# Shaping a helical minibinder against a DUF4192 protein

The target is a DUF4192 domain-containing protein from Actinomycetes, and the sequence used here may represent just one domain of it.

Target sequence: MPTTLPKPIRLRAAGDLYAAIPHLMGFHPTESLVVLVLRDGTVSMTMRVDLPRPRHRGLLAAQLEMPLLEQGADGVILAIICAPSEHIPEELPHEPLVSTLTNSLGGHGIDVVEAVWMQACEKGAPWFCYFDLDCHGTLPDPQASAVAAACASDGNVTFESRAAMAALVTLDSVEARERRSVLLDELMNTAEPPEPGAELRRVRDAVDAVERRKGPLPDGEIVALSRALAQPEVRDACLSFAVQNRARAAERLWLDLTRSCPSPERAEPACLLAFFAYHRGDGGLASVALDVAEEACFGHSLARLLRGALSAALPPEELKTLADKAVVNARELLAAEAQSSSGRTHS

The site is mostly helical. It offers a nonpolar surface formed by Leu302, Leu305, Leu306, Ala309, Leu314, Leu319 and Leu322, with charged residues such as Arg235, Asp236, Glu318 and Lys325 around it. The starting binder, an 86-residue minibinder, lays its second helix across this surface.

Starting binder: MEPVRKLFKMPVDLLSKSEMLIHLQMVILIMGHYQRKYNINLPINIDLEELKNSKEPKEVFMRQYQELFDIFEELDRRIREQEARS

Predicted complex (target, then binder):
């Protein structure tokens, strides 16, 4: 292993960062305030909120303070994404909101480094700075900016991490996910779930098949894996894969299922993806995966604890303790399945 | 911001023993990290209402630590109750 490390990748053009917002969020925000949280020259976190009515601007400012202080933010960039006002660029939408946030956050030592308006995060869309109208441009292709989004999140990004983040912004179609939701409802309403050990074996076999698989997973397999991971014992046992040779294949399967599973079941592979990414030191991918999990299942308890660990800057290596406990759980599930299967065949 | 305590109230009837053990281990790891980072010793008796709106970084972490400790005690109690029934 060479001891020399590559130089940190830095964003050099403001438009690249703004075009990266959909990749950082995992979707294309509309009618939104997006807050890019800065630490040490990189984006450490992103937040999206609805644009407030005028009477609620102060409340929003107060609500943002705690999360930003908890992250140890050096500064923020505000991106307001909404329909243009009549007099662009001389009068930008929501100027009073930008003023309110700048004053409130500045009072707590959090600089609003930049504030920008854009109609949408689309190639060629104009953007304008609230602080200086001579600071403006057009957005490059957001799909071409997946590398910039990965670079913006932590400053130390590998090719696999960037590719994984790009894949998250291209979730399967709404139609495909709804079709799978119907199939999953049918499966769960008409069949008793297999024993947890059998379900764990199904997931493990799918993990071990990842590198041989040609093409996307068929709907039937996605639905079966969704059911398996919806069982807490099975999901928790899958944490054991993080300390095995199959860790990278497992992470790839979690990514594939995160893109393809319906809500709320998508929260489980997204949470596993976050754990695996976090454990190997990729906080950027972990944060994106947790956003997906929380969006799919509001209040998902393990995802919120993993978010808490990220916010506390818990060292990634500490997560090994959970994976090690999961090894024991996985062995117990598989042993119980083997005993049940053997006894059944000799009755 | 939603308190961590609300999360565990929601899953009282939904968390299996396996889930409670994993959640408990996560809470222990985070609490241990806060202890080392801020030299906080157990037990802590902090009035959460007095710190509810504090913006001082250490007091923010102390509030989060107390919320985690309350979750730890609840998880530990429920796990022991389930074991006592077996």
């Amino acid at each position: 292993m060479p001891t020399t490390l590559p130089k940190p990748i830095r964003l050099r053009a403001a438009g690249d960062l703004y075009a990266a917002i959909p990749h950082l969020m995992g979707f294309h925000p509309t009618e939104s305030l997006v807050v890019l949280v800065l630490r040490d020259g990189t984006v450490s976190m992103t937040m999206r909120v609805d644009l407030p009515r005028p009477r609620h601007r102060g409340l929003l400012a107060a609500q943002l303070e705690m999360p930003l202080l908890e992250q140890g933010a050096d500064g923020v960039i505000l991106a307001i994404i909404c329909a243009p006002s009549e007099h662009i660029p001389e009068e930008l939408p929501h100027e009073p909101l930008v003023s309110t946030l700048t004053n409130s956050l500045g009072g707590h030592g959090i600089d609003v480094v930049e504030a920008v308006w854009m109609q949408a995060c689309e190639k060629g869309a104009p953007w304008f700075c609230y602080f200086d109208l001579d600071c403006h441009g057009t957005l490059p292709d957001p799909q071409a900016s997946a590398v910039a989004a990965a670079c913006a999140s932590d400053g130390n990004v590998t090719f696999e991490s960037r590719a994984a983040m790009a894949a998250l912004v291209t979730l399967d179609s709404v139609e495909a996910r709804e079709r799978r939701s119907v199939l999953l409802d049918e499966l769960m309403n008409t069949a008793e779930p297999p024993e947890p050990g059998a379900e764990l074996r199904r997931v493990r076999d799918a993990v071990d098949a990842v590198e041989r698989r040609k093409g996307p997973l068929p709907d039937g397999e996605i639905v079966a894996l969704s059911r398996a991971l919806a069982q807490p014992e099975v999901r928790d046992a899958c944490l054991s894969f993080a300390v095995q040779n199959r860790a990278r294949a497992a992470e790839r399967l979690w990514l594939d299922l995160t893109r393809s599973c319906p809500s709320p079941e998508r929260a489980e592979p997204a949470c596993l993806l976050a754990f695996f990414a976090y454990h190997r030191g990729d906080g950027g991918l972990a944060s994106v995966a947790l956003d997906v999990a929380e969006e799919a299942c509001f209040g998902h308890s393990l995802a919120r604890l993993l978010r808490g660990a990220l916010s506390a800057a818990l060292p990634p290596e500490e997560l090994k303790t959970l994976a090690d406990k999961a090894v024991v759980n996985a062995r117990e599930l598989l042993a119980a399945e083997a005993q049940s299967s053997s006894g059944r065949t000799h009755s | 911001m939603e308190p961590v305590r609300k999360l565990f109230k929601m899953p009282v009837d939904l968390l299996s023993k396996s889930e409670m053990l994993i959640h408990l281990q996560m809470v222990i790891l985070i609490m241990g990290h806060y202890q080392r980072k801020y030299n906080i010793n157990l037990p802590i008796n902090i009035d959460l209402e007095e710190l509810k709106n504090s913006k001082e970084p250490k007091e923010v972490f102390m509030r989060q630590y107390q919320e985690l400790f309350d979750i730890f005690e609840e998880l530990d109690r429920r796990i022991r109750e389930q074991e006592a029934r077996s």

Every structure and binding outcome here is a prediction, with no experimental measurement behind it. Each variant is made from the best design so far and compared with it. Residues numbered above 86 belong to the target, and lower numbers to the binder unless stated otherwise.

## 1. F8Y+E19T

Phe8 has no steady target contact, while Glu19 rests on Pro232 and forms a salt bridge with Arg235. Think of F8Y+E19T as a predicted upgrade to binding, and both substitutions carry forward.

The binder shifts, Tyr8 reaches Pro264, and Thr19 keeps Pro232 while trading the salt bridge for a hydrogen bond to Asp236. Either new contact could be responsible.

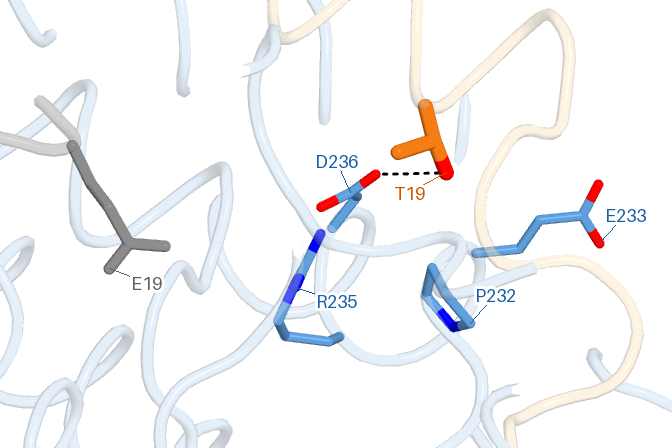
E19T near Pro232, Glu233, Arg235 and Asp236, with the old side chain in gray, the new one in orange and target residues in blue. Dashes in these pictures mark polar contacts in a single prediction; the description keeps to bonds found in a majority of the models.

## 2. M10F+S18D+F69P

Met10 makes no steady contact, Ser18 grazes Glu233 and Asn329, and Phe69 leans on Leu305. Predicted affinity is neither gained nor lost, so the best design so far stands.

Asp18 pairs with Lys325 but also sits near the like-charged Glu332. Phe10 only brushes Ser301, and Pro69 loses Leu305. Gains and costs may cancel.

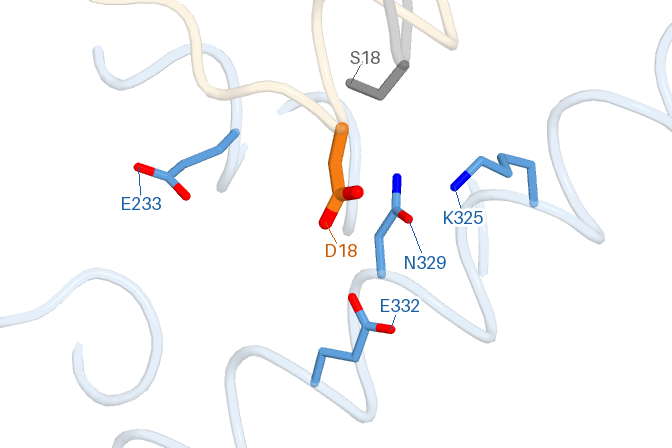
S18D with target residues Glu233, Lys325, Asn329 and Glu332.

## 3. M26W+K37V+D76Q

Met26 lies among Leu305, Leu306, Leu319 and Leu322. Lys37 skims Ala312, and Asp76 has no steady partner. This variant is predicted to bind less tightly than the best design so far and is set aside.

Trp26 reaches Phe275 and Leu302 but loses Leu319, and Val37 grazes the target's Pro67. As the binder shifts, Thr19 and Ile22 lose their contacts with Asp236. The large indole may fit only by displacing its neighbors.

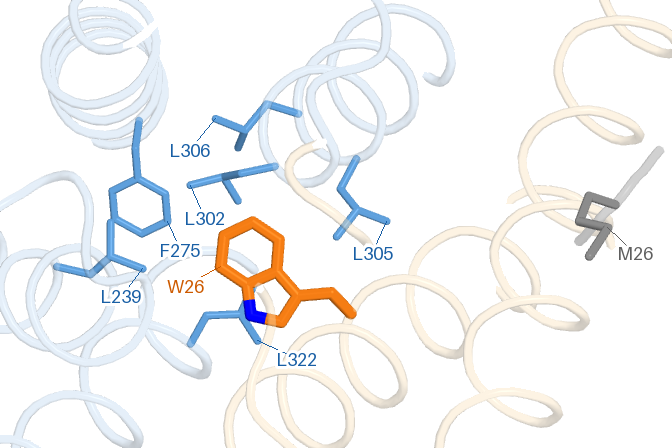
M26W among Leu239, Phe275, Leu302, Leu305, Leu306 and Leu322.

## 4. L14M+Q25G+R36A

Leu14 has no steady contact, Gln25 lies against Thr321, Leu322 and Lys325, and Arg36 pairs with Glu318. The modelled interface after these substitutions is plausibly less stable, and they are dropped.

Gly25 barely reaches Leu322, Ala36 loses the salt bridge, and Met14 adds no contact. Glycine both removes packing surface and tends to destabilize helices, making it a reasonable suspect.

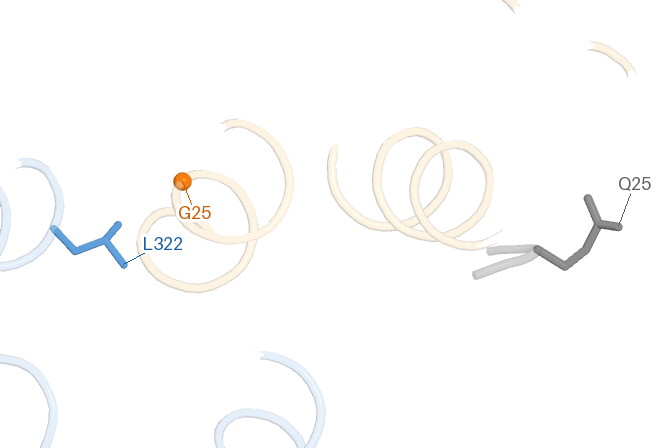
Q25G beside target Leu322.

## 5. I22S+Y34R+R80E

Ile22 packs against Asp236 and Leu322, Tyr34 rests on Ala312, and Arg80 has no steady contact. The model suggests that this variant leaves affinity far lower than before, so it is discarded.

Ser22 hardly reaches either former partner, whereas Arg34 retains Ala312 and Glu80 remains out of contact. The likeliest cost is the nonpolar bulk lost at position 22.

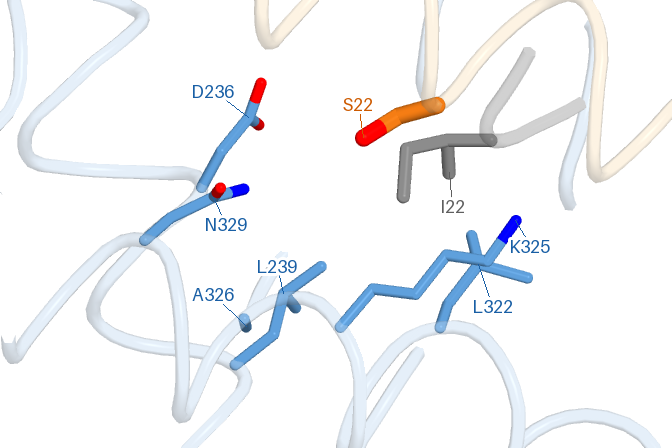
I22S with Asp236, Leu239, Leu322, Lys325, Ala326 and Asn329.

## 6. Y8M+D13E+I22Y

Tyr8 touches Pro264, Asp13 has no steady partner, and Ile22 again sits against Asp236 and Leu322. The combination is a predicted downgrade to binding and is not kept.

Tyr22 adds Leu239 and a hydrogen bond to the Leu322 backbone. However, the binder moves, Thr19 loses Pro232 and Asp236, and Met8 lets go of Pro264. Together with the serine variant, this suggests that position 22 suits a medium-sized hydrophobic residue.

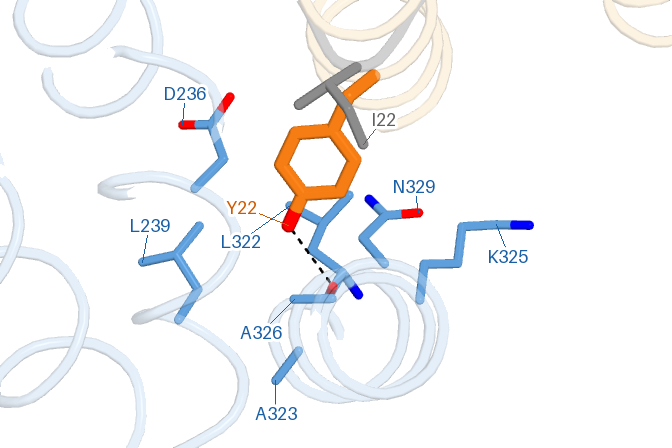
I22Y with Asp236, Leu239, Leu322, Ala323, Lys325, Ala326 and Asn329.

## 7. Y65F+E73Q

Both positions are in the binder's fourth helix, where Tyr65 has no steady target contact and Glu73 forms a salt bridge with Arg304. As a result of Y65F+E73Q, predicted affinity is gained, and this becomes the best design so far.

Neither new residue holds a steady contact, and the binder adopts a different pose. Their contacts do not explain the gain. In the new pose, Pro3, Leu7 and Met10 all lie against the target.

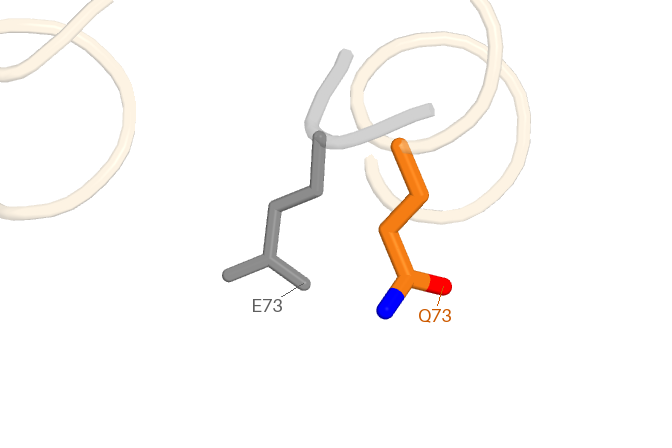
E73Q, with no target residue close enough to be drawn.

## 8. M10I+I30K

Met10, in a loop, touches Ser301 and Arg304, while Ile30 covers Ala309. This variant is predicted to bind far less tightly than the best design so far and is dropped.

No reliable pose emerges, so new contacts cannot be assigned. Lysine would bring a charge onto a nonpolar patch with no obvious partner, a plausible penalty, though Ile10 may contribute.

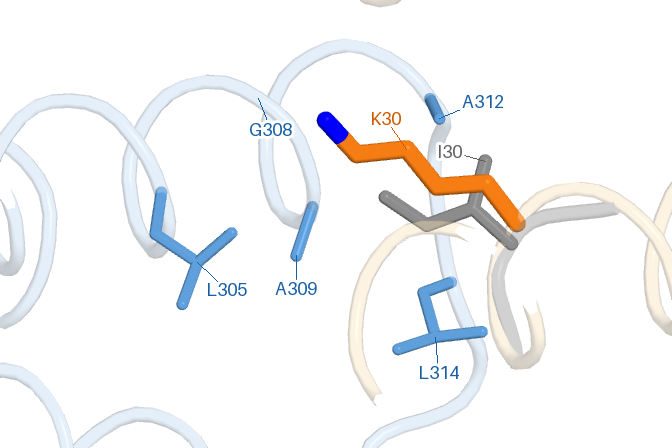
I30K laid onto the earlier pose, near Leu305, Gly308, Ala309, Ala312 and Leu314.

## 9. L7R+Q25E+I30L

Leu7 rests on Leu305, Gln25 on Thr321, Leu322 and Lys325, and Ile30 on Ala309. The predicted interface is plausibly less stable afterward, and the best design so far stays.

Arg7 leaves Leu305 for salt bridges with Asp185 and Glu265, Glu25 pairs with Lys325, and Leu30 keeps Ala309. Meanwhile, Pro3 loses Gly308 and Ser311, and Met10 loses Ser301. Ion pairs must pay for shedding water, and these may not compensate for the lost packing.

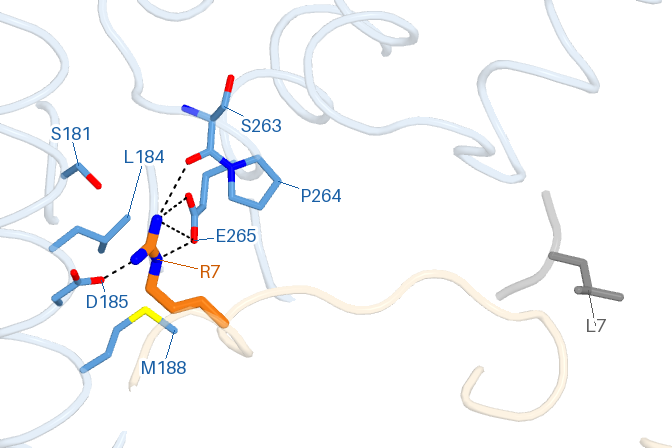
L7R with Ser181, Leu184, Asp185, Met188, Ser263, Pro264 and Glu265.

## 10. P3T+R36H

Pro3 sits against Gly308, Ser311 and Ala312, and Arg36 pairs with Glu318. The model suggests that affinity stays about where it was, so neither substitution is adopted.

Thr3 keeps only Gly308, and His36 has no steady contact. The Glu318 salt bridge therefore looks dispensable, which points toward Gly25 as the larger problem in variant 4.

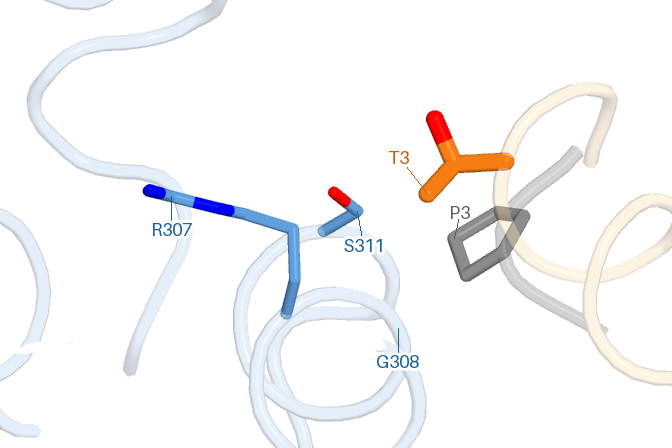
P3T beside Arg307, Gly308 and Ser311.

## 11. L7Y+L29H+L48W

Leu7 contacts Leu305, Leu29 packs against Leu314 and Thr321, and Leu48 just reaches Lys325. Think of this trio as a large predicted downgrade, and none of it carries forward.

The binder cannot be placed with confidence. Histidine may be too polar for the surface by Leu314, and the two bulky aromatics may disturb the interface or the binder's fold. These possibilities cannot be separated.

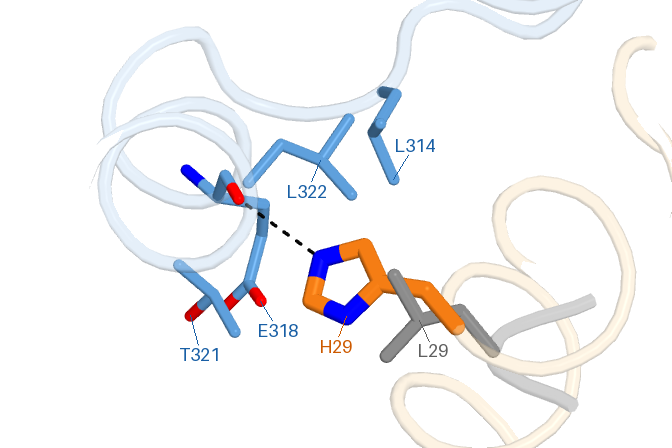
L29H near Leu314, Glu318, Thr321 and Leu322.

## 12. P3E+T19D+R78Q

Pro3 touches Gly308, Ser311 and Ala312, Thr19 now hydrogen-bonds to Arg235 and Asp236, and Arg78 has no steady contact. With these substitutions, affinity is predicted to rise, and all three are kept.

Asp19 touches Pro232, pairs with Arg235 and hydrogen-bonds to Ser301, which may outweigh its closeness to the like-charged Asp236. Glu3 retains only Ser311, and Gln78 stays out of contact. All three changes also make the binder more negative, so the credit cannot go to one.

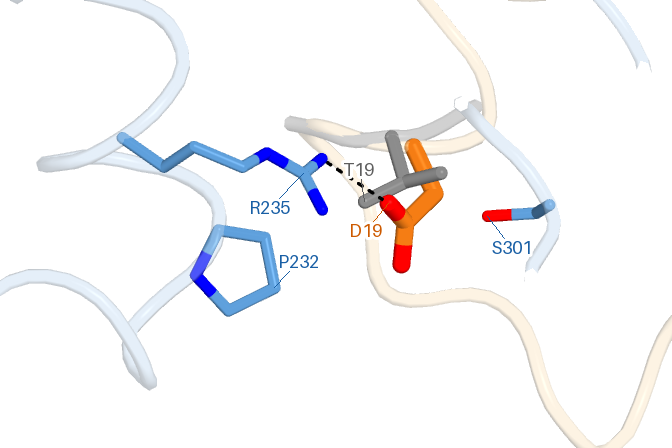
T19D with Pro232, Arg235 and Ser301.

## 13. E3D+K9R+S18K

Glu3 touches Ser311, and Lys9 grazes the target's Glu70. Ser18 lies against Pro232 and Glu233 and hydrogen-bonds to Asp236. This variant is expected to bind far less tightly than the best design so far and is set aside.

Asp3 keeps Ser311, and Arg9 has no steady contact. Lys18 retains only Glu233 and forms no salt bridge despite the nearby acids. Position 18 may need a short side chain that fits closely.

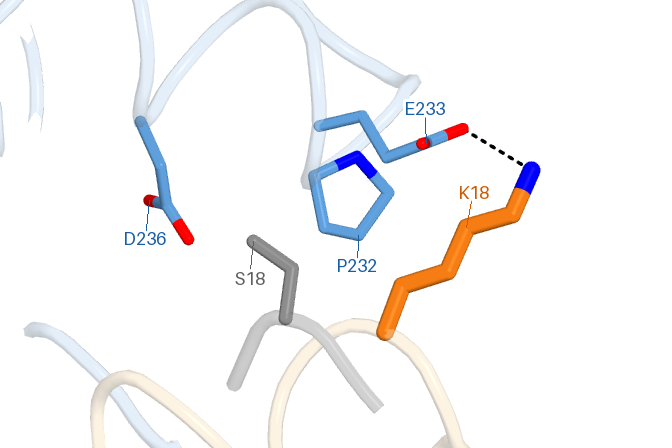
S18K beside Pro232, Glu233 and Asp236.

## 14. L15F+L29F+L48E

Leu15 brushes Ser301, Leu29 packs against Leu314, Thr321 and Leu322, and Leu48 grazes Lys325. The computed interface is plausibly less stable after these substitutions, which are not retained.

Phe15 rests on Ser301, Phe29 keeps the same partners, and Glu48 pairs with Lys325. Elsewhere, Ser16 loses Pro232, and Lys52 loses its hydrogen bond to Asn329. The contacts give no clear cause.

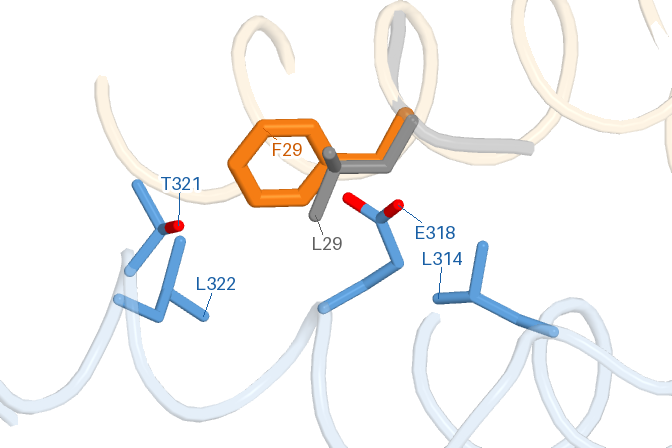
L29F with Leu314, Glu318, Thr321 and Leu322.

## 15. S18T+L29F+I30F

Ser18 meets Pro232, Glu233 and Asp236, Leu29 meets Leu314, Thr321 and Leu322, and Ile30 covers Ala309. The model suggests that affinity falls far below its previous level, and the variant is discarded.

No dependable pose is found. Phe29 still allowed one in variant 14, so Thr18, Phe30 or crowding between the adjacent rings may be the added problem.

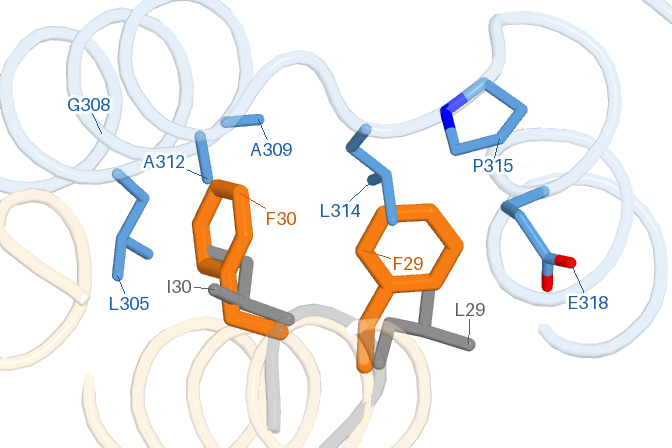
L29F+I30F laid onto the earlier pose, near Leu305, Gly308, Ala309, Ala312, Leu314, Pro315 and Glu318.

## 16. D19E+Q25V+M26F

Asp19 contacts Pro232, Arg235 and Ser301 and sits near Asp236. Gln25 lies against Leu322 and Lys325, and Met26 against Leu305 and Leu319. Think of D19E+Q25V+M26F as a predicted upgrade, and all three carry forward.

Phe26 spreads across Leu302, Leu305, Leu306, Ala309, Leu319 and Leu322. Its ring appears to fill this hollow without the shift seen with tryptophan. Val25 keeps both partners, while Glu19 keeps only Pro232, losing the salt bridge but also the like-charge contact. Phe26 is the likeliest contributor, though no variant isolates it.

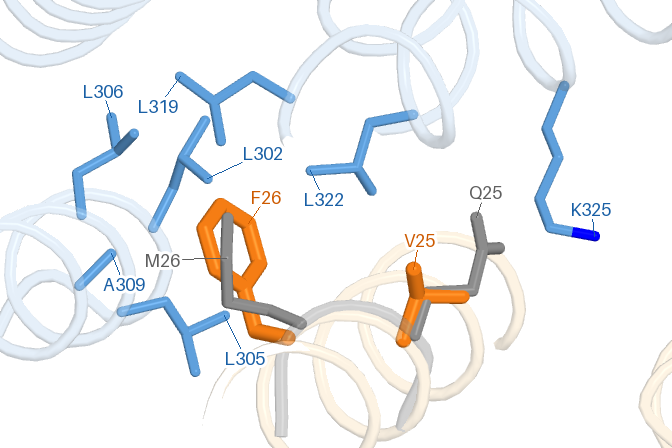
M26F+Q25V with Leu302, Leu305, Leu306, Ala309, Leu319, Leu322 and Lys325.

## The resulting design

Variant 16 is the best overall, with a confidently modelled interface and far better predicted binding than the start. It carries P3E+F8Y+Q25V+M26F+Y65F+E73Q+R78Q, with position 19 back at glutamate.

Final binder: MEEVRKLYKMPVDLLSKSEMLIHLVFVILIMGHYQRKYNINLPINIDLEELKNSKEPKEVFMRQFQELFDIFQELDRQIREQEARS

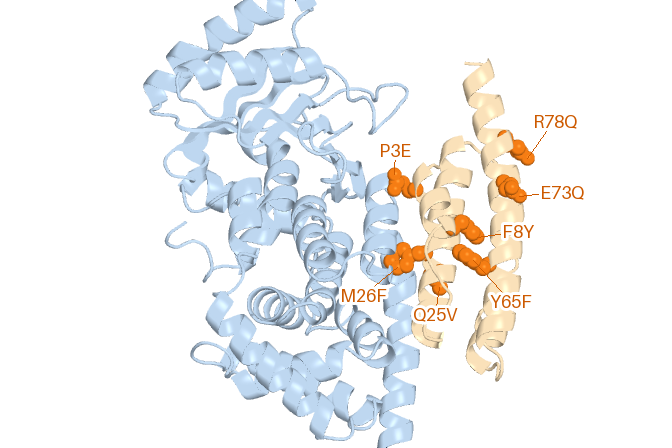
The final complex, with the target in pale blue, the binder in pale orange and side chains that differ from the start as orange spheres.

## What this target asks of a binder

The predictions favor a nonpolar face on the binder's second helix, centered on phenylalanine at position 26 among the target's leucines. Around it they favor medium aliphatic side chains: Ile22 and Val25 against Leu322, Leu29 against Leu314, and Ile30 over Ala309. Leu7 and Met10 extend the contact from the first helix and the loop after it.

At the edge, the predictions favor a small Ser18 hydrogen-bonding to Asp236, while position 19 accepts threonine or either acid. His33 bonds to the backbone of Ala312 and Ala313, and Lys52 meets Asn329 and Glu332, although neither is tested by substitution.

Because substitutions come in groups, the cautions are inferences. The predictions disfavor serine or tyrosine at 22, glycine at 25, tryptophan at 26, lysine at 18, and charged or aromatic replacements at 7, 29 and 30. Added salt bridges bring no dependable predicted gain, so close nonpolar packing appears to be the better guide.